Side-chain swaps in an antibody Fv against a GIY-YIG domain-containing protein

The target is a GIY-YIG domain-containing protein from a viral metagenome, possibly a single domain of it: MEGPWYCYILRNKNPQYAHLTYNGSTNSPKRRLRQHNEEISGGARYTHGRGGGWEIYALVTGFPDHKNALSCEWRIKHTLGQPGKRPPHHCGMRGRIIGLGEVLKLDRWTKQCAMANKDMNLTLYLAHDVVGLIDVETLPANIDMFAGIPEF

The starting Fv, with heavy (HC) and light (LC) chains each numbered sequentially: VH: QVQLVQSGAEMKKPGSSVKVSCKASGGTSRILELDWVRQAPGQGLEWMGGIDSSIVDKKYAEKFQGRLTITADRATNTAYMELSSLRFEDTAIYYCARGQWRSPSLNYFYYWGQGTLVTVSS VL: DIVMTQSPLSLPVTPGEPASISCRSNQSLLHNNGLNYLNWYLQRPGQSPQVLIYFSSTRAPGVPDRFSGSGSGTDFTLKISRVEAEDVGVYYCMQRKHRRATFGPGTKVDIK

Predicted complex (target, then binder):
Amino acid sequence: MEGPWYCYILRNKNPQYAHLTYNGSTNSPKRRLRQHNEEISGGARYTHGRGGGWEIYALVTGFPDHKNALSCEWRIKHTLGQPGKRPPHHCGMRGRIIGLGEVLKLDRWTKQCAMANKDMNLTLYLAHDVVGLIDVETLPANIDMFAGIPEF
Amino acid sequence: QVQLVQSGAEMKKPGSSVKVSCKASGGTSRILELDWVRQAPGQGLEWMGGIDSSIVDKKYAEKFQGRLTITADRATNTAYMELSSLRFEDTAIYYCARGQWRSPSLNYFYYWGQGTLVTVSS
Amino acid sequence: DIVMTQSPLSLPVTPGEPASISCRSNQSLLHNNGLNYLNWYLQRPGQSPQVLIYFSSTRAPGVPDRFSGSGSGTDFTLKISRVEAEDVGVYYCMQRKHRRATFGPGTKVDIK
Repeated sequence: MEGPWYCYILRNKNPQYAHLTYNGSTNSPKRRLRQHNEEISGGARYTHGRGGGWEIYALVTGFPDHKNALSCEWRIKHTLGQPGKRPPHHCGMRGRIIGLGEVLKLDRWTKQCAMANKDMNLTLYLAHDVVGLIDVETLPANIDMFAGIPEF
Repeated sequence: QVQLVQSGAEMKKPGSSVKVSCKASGGTSRILELDWVRQAPGQGLEWMGGIDSSIVDKKYAEKFQGRLTITADRATNTAYMELSSLRFEDTAIYYCARGQWRSPSLNYFYYWGQGTLVTVSS
Repeated sequence: DIVMTQSPLSLPVTPGEPASISCRSNQSLLHNNGLNYLNWYLQRPGQSPQVLIYFSSTRAPGVPDRFSGSGSGTDFTLKISRVEAEDVGVYYCMQRKHRRATFGPGTKVDIK
């Protein structure tokens, strides 16, 4: 059993990059964030060259394995379930959270997922300033939601 | 309504250990994140440590590192603290505390247990 | 470590009159999201603590509007506009900007 695995969404604290977001998955959020912030090697091309400033503002965990987390990561990036751009209302700092809320209502991340989402115990963490963008009453009962991002 | 119900008072000798339980009940409340706070007689509140089962994380105040263990059992919806090598100054009321259910903030304590008095005397 | 102080430590009050409690942190509790991670608790005699105010100024559900919180950064204030007999107890500020919470020493509010 590997774990725990996380899906995360980043925003940038620098006002000139406040329009940028990035999502990924990891089993080590602290180390991964340091990579994105260029404190250690191994970040992503998209997050490179921004002078750091990246922070996690949405975090999901409770996946049964790495493969499931990767499927969720893909679906967070492709909220309509197909390759290509997200619709405009799922883009940007606020739009990514709205899109995440829709992803979390799905029965499965993708057709190929062996496990129905309702059979997992998922936990969602949202930064306080975006927690209101997801109505907890609309989430499936197997998902617990917290205001605030854990420190790792 | 969510309730945190703790185990009963304990009388302990110096050098022994105590294990206090905290069970969440009511609604769909689950123990995912929970902290322990103690209060010696006539003293203020002191944070001891906490657990977040969702991220497999435990944190302890430095003064308790090495003798405090916090665990949680999701199946029974119960958290525990165990404090070893007890001293006279460990005499206190021990509280469990957590945020509000189904959108709790990680940054304040909303639900508190009733407290468990642990008396350490020879 | 974040250190919290409170002033005064003892506050005798007359019912119907205002009261004010100060809390100070040795580090800023202001987060980049604009919130101050400073909370106020009341512990009435023989009872568990209860949250009154969170994020410096937001009243918890069921808390009367005679309680208000203010301040930012390192300096915070809890005010009771008109003290009532049921307000007797010990008031604690607490920071939880970080996982390791820190309480102030408490302010004991008593009727004169």

All structures and outcomes here are computed predictions, not experimental measurements.

1. The mutant HC Ile55Val + LC Thr58Asn + LC Arg100Leu ranks worse than the starting design, which remains the baseline. In CDR-H2, HC Ile55 rests against target Tyr6, Tyr125, Pro150 and Phe152, while neither LC position holds a lasting contact. Valine is a carbon shorter and may underfill this hydrophobic patch, but the mutant has no reliable pose and the swaps cannot be separated.

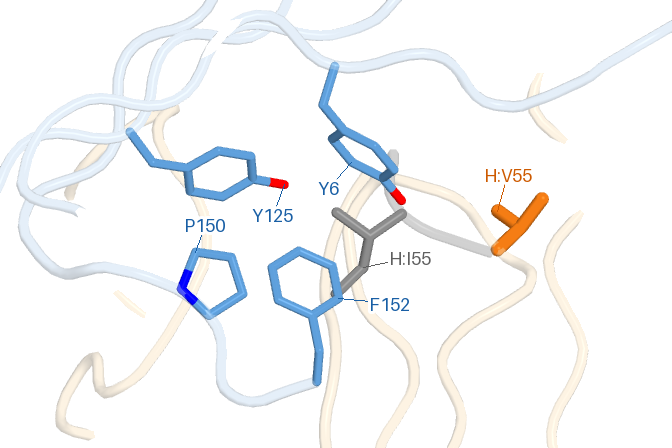
HC Ile55Val laid onto the baseline pose by target Tyr6, Tyr125, Pro150 and Phe152, with the old side chain gray, the new one orange and target residues blue. Each close-up shows one of several predicted models, with close polar atoms joined by dashes; the description keeps to bonds found in a majority of the models.

2. HC Gly99Pro gives a predicted loss and is set aside. This glycine, at the start of CDR-H3, has no persistent contact with the target, and the mutant cannot be placed with confidence. Contacts do not explain the result, though proline's restricted backbone may disturb the loop in this sequence background.

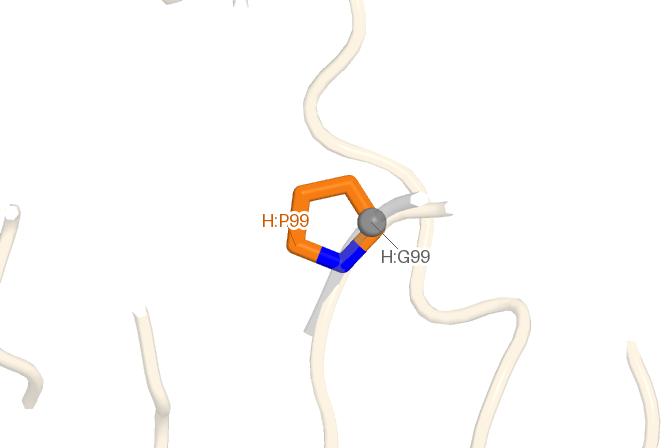
HC Gly99Pro laid onto the baseline pose, with no target residue near enough to draw.

3. With HC Trp101Thr + LC Asn33Glu, predicted binding is improved, and the mutant becomes the baseline. The CDR-H3 tryptophan only grazes target Asp144, so a threonine without stable contacts gives up little. In CDR-L1, asparagine lies against target Asp129, whereas glutamate packs on and hydrogen-bonds to target His128 and also bonds to the backbone of both residues. This may outweigh the like charge of Asp129 and the loss of HC Asn107's bond to His128, although neither swap is tested alone.

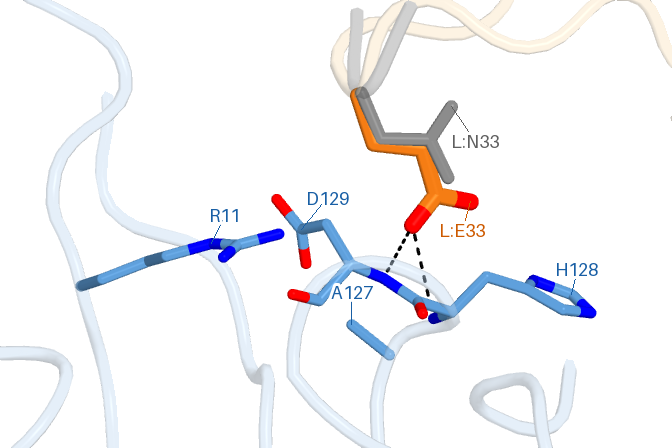
LC Asn33Glu beside target Arg11, Ala127, His128 and Asp129.

4. HC Ser54Ala yields a predicted gain and is carried forward. The CDR-H2 serine both hydrogen-bonds to and packs against Thr123, on a target strand, and alanine keeps only the packing. The hydroxyl therefore seems dispensable. A partly buried polar group must repay the cost of shedding water, and a plain methyl may suit this spot better.

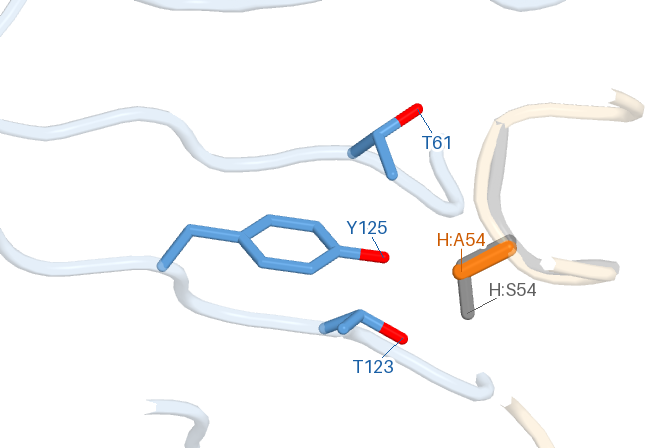
HC Ser54Ala near target Thr61, Thr123 and Tyr125.

5. Predicted binding is much weaker for HC Glu33Asp + LC Arg99Lys, which is not kept. In the baseline, HC Glu33 of CDR-H1 leans on target Phe146, and LC Arg99 of CDR-L3 forms a backbone hydrogen bond with target Glu151. Both swaps preserve charge, yet no dependable pose emerges. Aspartate may be too short to lie along the aromatic ring, though the lysine could also be responsible.

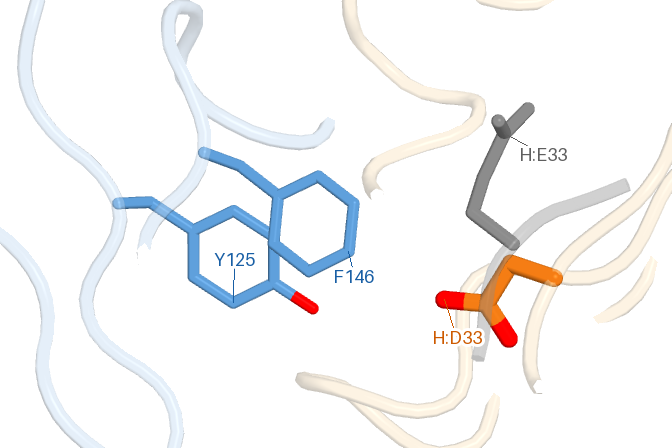
HC Glu33Asp laid onto the baseline pose near target Tyr125 and Phe146.

6. HC Asp57Leu + HC Arg102Lys + HC Ser103Gly ranks better and becomes the baseline. At position 102 in CDR-H3, arginine packs against Val136 in a target helix. Lysine keeps this contact, extends it to target Glu137 and forms a salt bridge there. The other positions stay peripheral: leucine, like aspartate, just brushes target Glu151, and glycine, like serine, skims target Val136 and the Met145 to Ala147 strand. The new charge pair is a plausible source of the gain, but the credit belongs to the set.

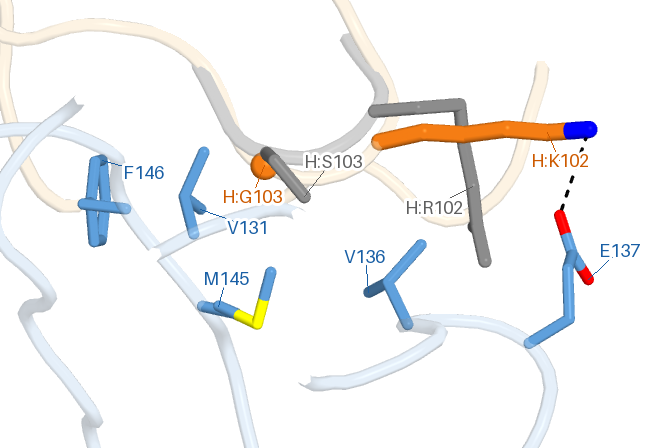
HC Arg102Lys and HC Ser103Gly with target Val131, Val136, Glu137, Met145 and Phe146.

7. A large predicted loss follows HC Lys102Arg + HC Ser105Tyr + LC Glu33Asp, so the baseline stands. Arginine trades the Glu137 salt bridge for hydrogen bonds to the target backbone at Val136 and Ile143. Tyrosine abandons serine's bond to target His128 and settles against Tyr125, Phe146, Gly148 and Pro150, the surface HC Leu106 covers in the baseline. The shorter LC aspartate no longer packs on target Asp129. The pose shifts, and despite new contacts, HC Leu32 and HC Glu33 leave target Phe146 and HC Asp52 loses its bond to target Tyr125. The bulky tyrosine may be forcing a poorer arrangement.

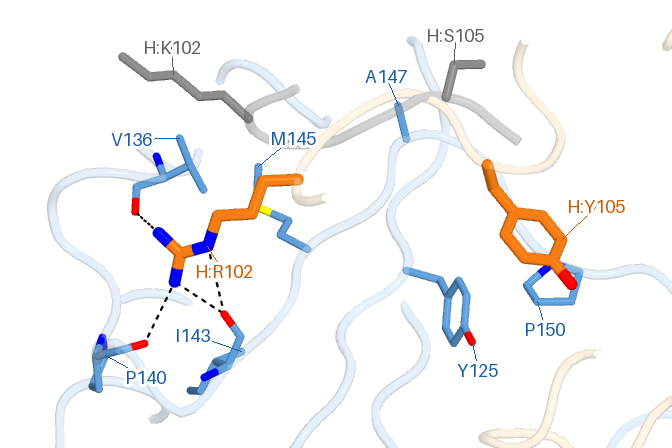
HC Lys102Arg and HC Ser105Tyr among target Tyr125, Val136, Ile143, Ala147 and Pro150.

8. HC Arg30Asn + HC Ile55Val + LC His31Asn ranks far worse and is dropped. Neutral asparagine cannot reproduce the salt bridge from HC Arg30, in CDR-H1, to target Asp144, while LC His31 has no regular contact to lose. As in mutant 1, valine at HC 55 comes with an unresolved pose. That suggests the patch prefers isoleucine, although valine is never tested alone.

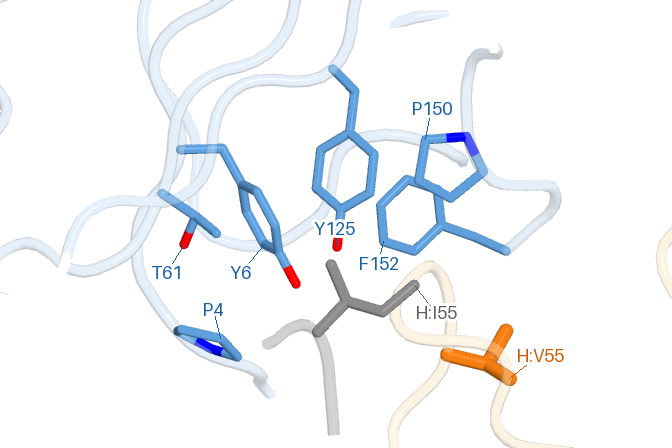
HC Ile55Val laid onto the baseline pose near target Pro4, Tyr6, Tyr125, Pro150 and Phe152.

9. For HC Asp52Glu + LC His98Asn, predicted binding is sharply reduced, and neither swap is retained. The longer CDR-H2 acid still hydrogen-bonds to target Tyr125 and now packs against it too. In CDR-L3, histidine's packing and hydrogen bond with target Glu151 give way to a backbone bond alone. Other contacts rearrange, and framework residue HC Arg74 loses its salt bridge to target Asp144. A looser hold on Glu151 or crowding by the glutamate could each contribute.

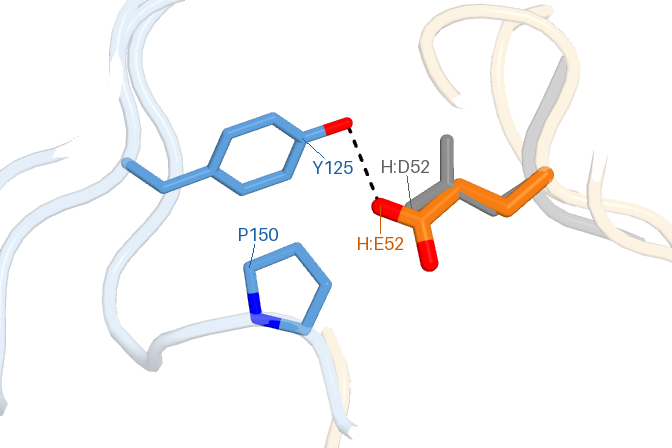
HC Asp52Glu beside target Tyr125 and Pro150.

10. HC Leu106Pro produces a large predicted loss and is discarded. This CDR-H3 leucine spans target Tyr125, Phe146, Gly148 and Pro150 and makes a backbone-to-backbone hydrogen bond with Ala147. Of these contacts, proline keeps only Phe146. It has less reach and no amide hydrogen to donate, which probably explains why both the wider packing and the bond disappear. As a lone swap, it is direct evidence that this position matters.

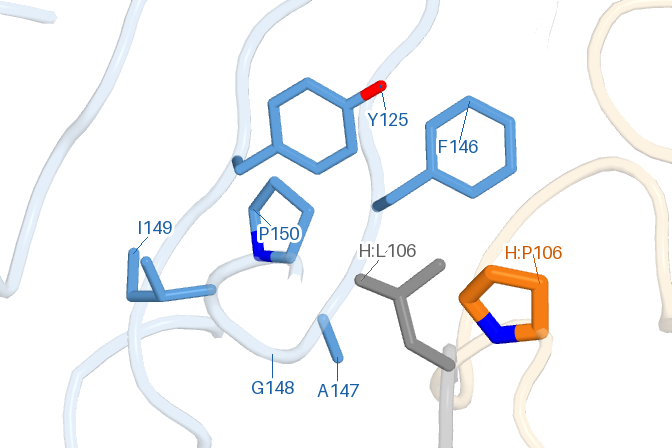
HC Leu106Pro with target Tyr125, Phe146, Ala147, Gly148 and Pro150.

11. The mutant HC Ala54Gln + HC Ser105Thr + LC Phe55Asn ranks far below the baseline and is not adopted. No trustworthy pose is found, so only the former contacts offer clues. Glutamine brings a long polar chain to target Thr123, where alanine outranks even serine. The other swaps both affect target His128, adding a branch to the serine that bonds with it and removing the CDR-L2 ring that packs on it. Any of the three might be costly.

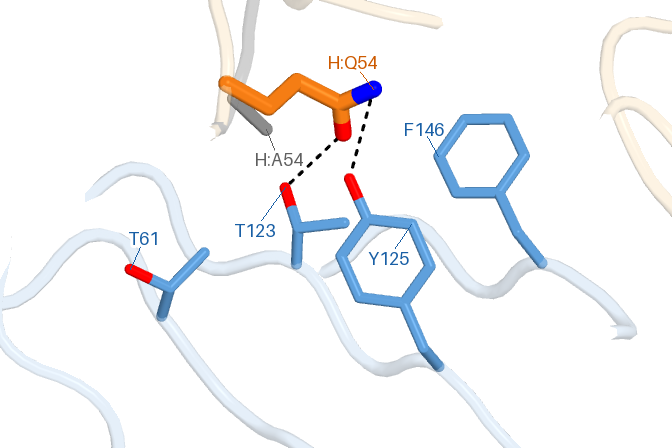
HC Ala54Gln near target Thr61, Thr123, Tyr125 and Phe146.

12. HC Gly99Pro, now on the current baseline, leaves predicted binding essentially unchanged and is not taken up. Unlike glycine, proline packs on target Phe146, while HC Glu33 loses its contact with that ring. Other gains may offset the loss of the HC Arg74 salt bridge and of HC Lys102's packing on target Glu137. Set against mutant 2, this suggests that proline's cost here depends on the surrounding sequence.

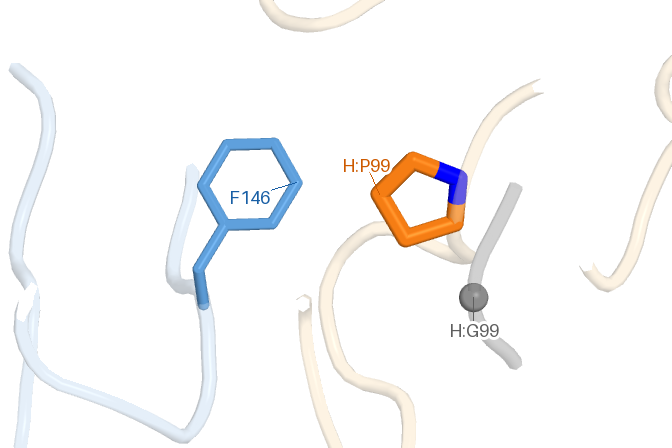
HC Gly99Pro next to target Phe146.

13. Predicted binding is far weaker with HC Arg30Gly + HC Pro104Leu + LC Asn32Tyr, and the baseline holds. Leucine preserves the CDR-H3 proline's packing on target Phe146 and its backbone bond with Ala147. Glycine, however, removes a salt bridge to target Asp144, and the bridge from HC Arg74 goes too. LC Asn32 packs on target Lys13 and hydrogen-bonds to Glu55, whereas tyrosine only grazes Arg11 and Glu55. These lost polar contacts seem the likelier cause.

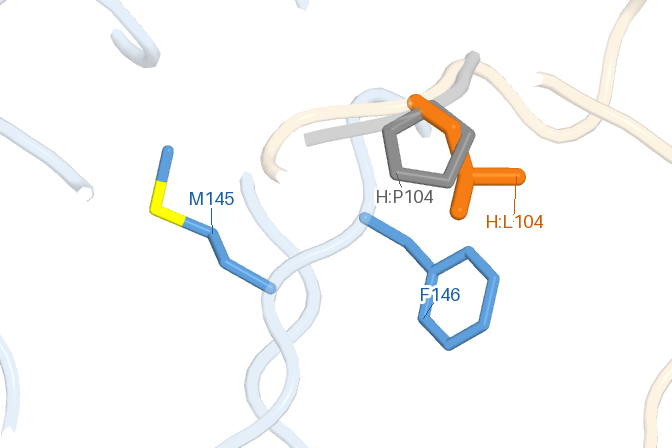
HC Pro104Leu beside target Met145 and Phe146.

14. HC Leu106Ile + LC Leu35Gly ranks much worse and is left behind. Isoleucine keeps leucine's hydrophobic partners and the backbone bond with target Ala147, but glycine in CDR-L1 has no side chain to pack against target His128. That gap is the more visible defect, although isoleucine's different branching may also matter, since HC Glu33 leaves target Phe146. A new salt bridge from LC Glu33 to target Arg11, close to the like charge of target Glu55, does not compensate.

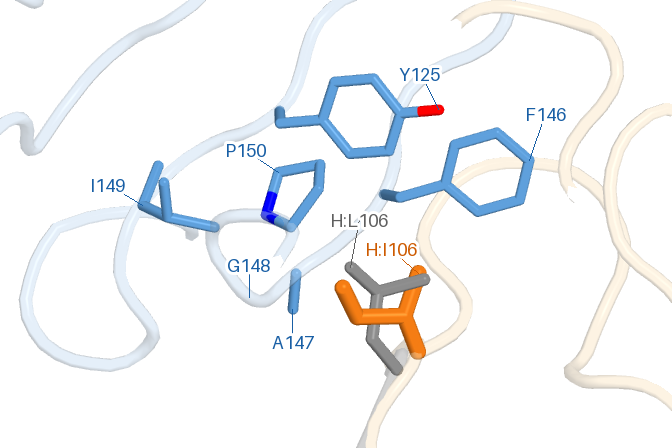
HC Leu106Ile with target Tyr125, Phe146, Ala147, Gly148 and Pro150.

15. HC Asp52Glu + LC His31Asn brings a steep predicted loss and is not kept. Here glutamate forfeits aspartate's hydrogen bond to target Tyr125 and merely brushes Pro150. LC position 31 has no lasting contact before or after. The extra methylene may fit poorly at HC 52, but because the bond survives in mutant 9, its rupture cannot be a general explanation.

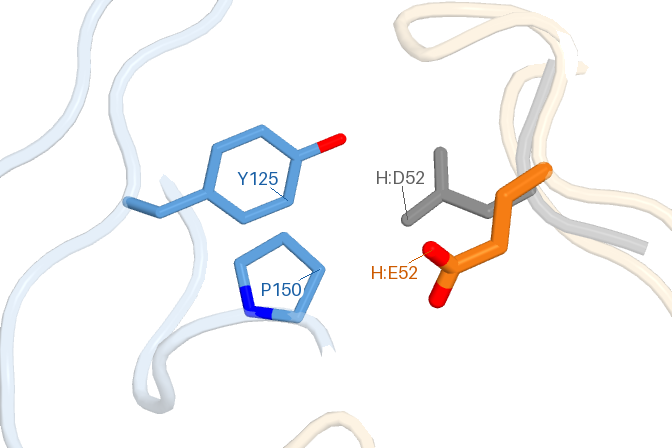
HC Asp52Glu near target Tyr125 and Pro150.

16. With HC Val56Ile + LC Tyr37Leu, predicted binding is reduced, so the baseline stays. Isoleucine sits against target Pro4 just as the CDR-H2 valine does. Leucine cannot supply the CDR-L1 tyrosine's hydrogen bond to target His128 and falls out of contact. That missing bond is the more probable cause, even though HC Asn107 regains its own bond to the histidine.

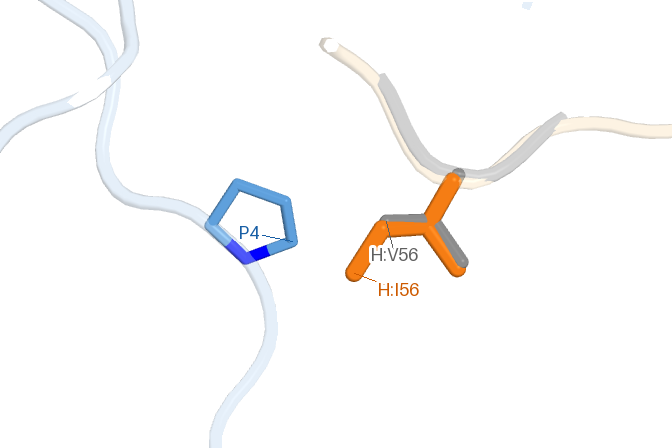
HC Val56Ile against target Pro4.

17. HC Asp52Glu + HC Ser105Gly ranks worse and is not carried forward. Glutamate bonds to and packs on target Tyr125, while glycine gives up serine's hydrogen bond to target His128. HC Leu32 also leaves target Asp144 and Phe146, although HC Thr101 reaches the latter. Every mutant with glutamate at HC 52 loses ground, which hints that aspartate's length fits better, but each carries another swap.

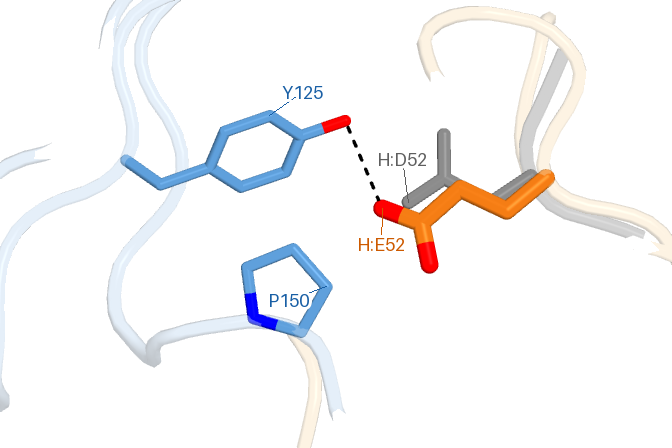
HC Asp52Glu alongside target Tyr125 and Pro150.

The best design overall is mutant 6, which carries HC Ser54Ala + HC Asp57Leu + HC Trp101Thr + HC Arg102Lys + HC Ser103Gly + LC Asn33Glu. It ranks far better than the start, and its interface is predicted with confidence.

Its sequence is: VH: QVQLVQSGAEMKKPGSSVKVSCKASGGTSRILELDWVRQAPGQGLEWMGGIDSAIVLKKYAEKFQGRLTITADRATNTAYMELSSLRFEDTAIYYCARGQTKGPSLNYFYYWGQGTLVTVSS VL: DIVMTQSPLSLPVTPGEPASISCRSNQSLLHNEGLNYLNWYLQRPGQSPQVLIYFSSTRAPGVPDRFSGSGSGTDFTLKISRVEAEDVGVYYCMQRKHRRATFGPGTKVDIK

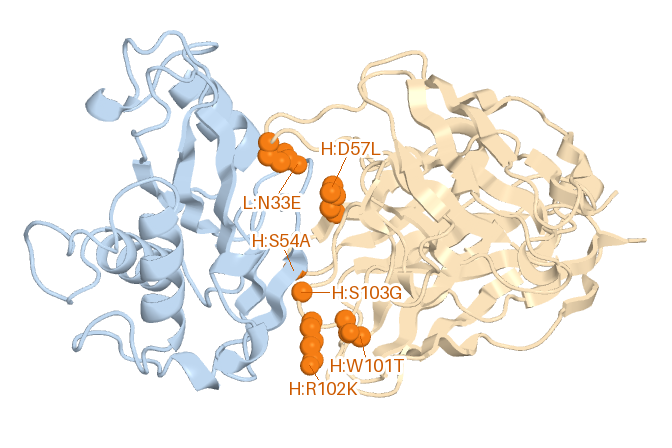
The whole final complex, with the target pale blue, the binder pale orange and side chains that differ from the start as orange spheres.

The predictions favor a binder that covers the target's hydrophobic surface at Tyr6, Tyr125, Phe146, Pro150 and Phe152 with aliphatic side chains, here HC Ile55, Pro104 and Leu106, while CDR-H3 pairs its backbone with target Ala147. They also favor a small nonpolar residue at HC 54 against target Thr123. Single swaps support the choices at HC 54 and 106, whereas the remaining preferences are inferred from combined swaps and contacts.

Around this core, the favored design meets target His128 with hydroxyls from HC Ser105 and LC Tyr37 and packing from LC Leu35 and Phe55, while LC Glu33 lies against target Asp129. It offers positive charges to target Asp144 (HC Arg30 and Arg74) and Glu137 (HC Lys102). HC Asp52, LC Asn32 and LC His98 hydrogen-bond to target Tyr125, Glu55 and Glu151, respectively.

The predictions argue against proline at HC 106, bulk at HC 54 or 105, removing HC Arg30 and stripping side chains from around target His128. Even conservative changes of length at HC 33, 52 and 55 appear only in mutants that rank worse.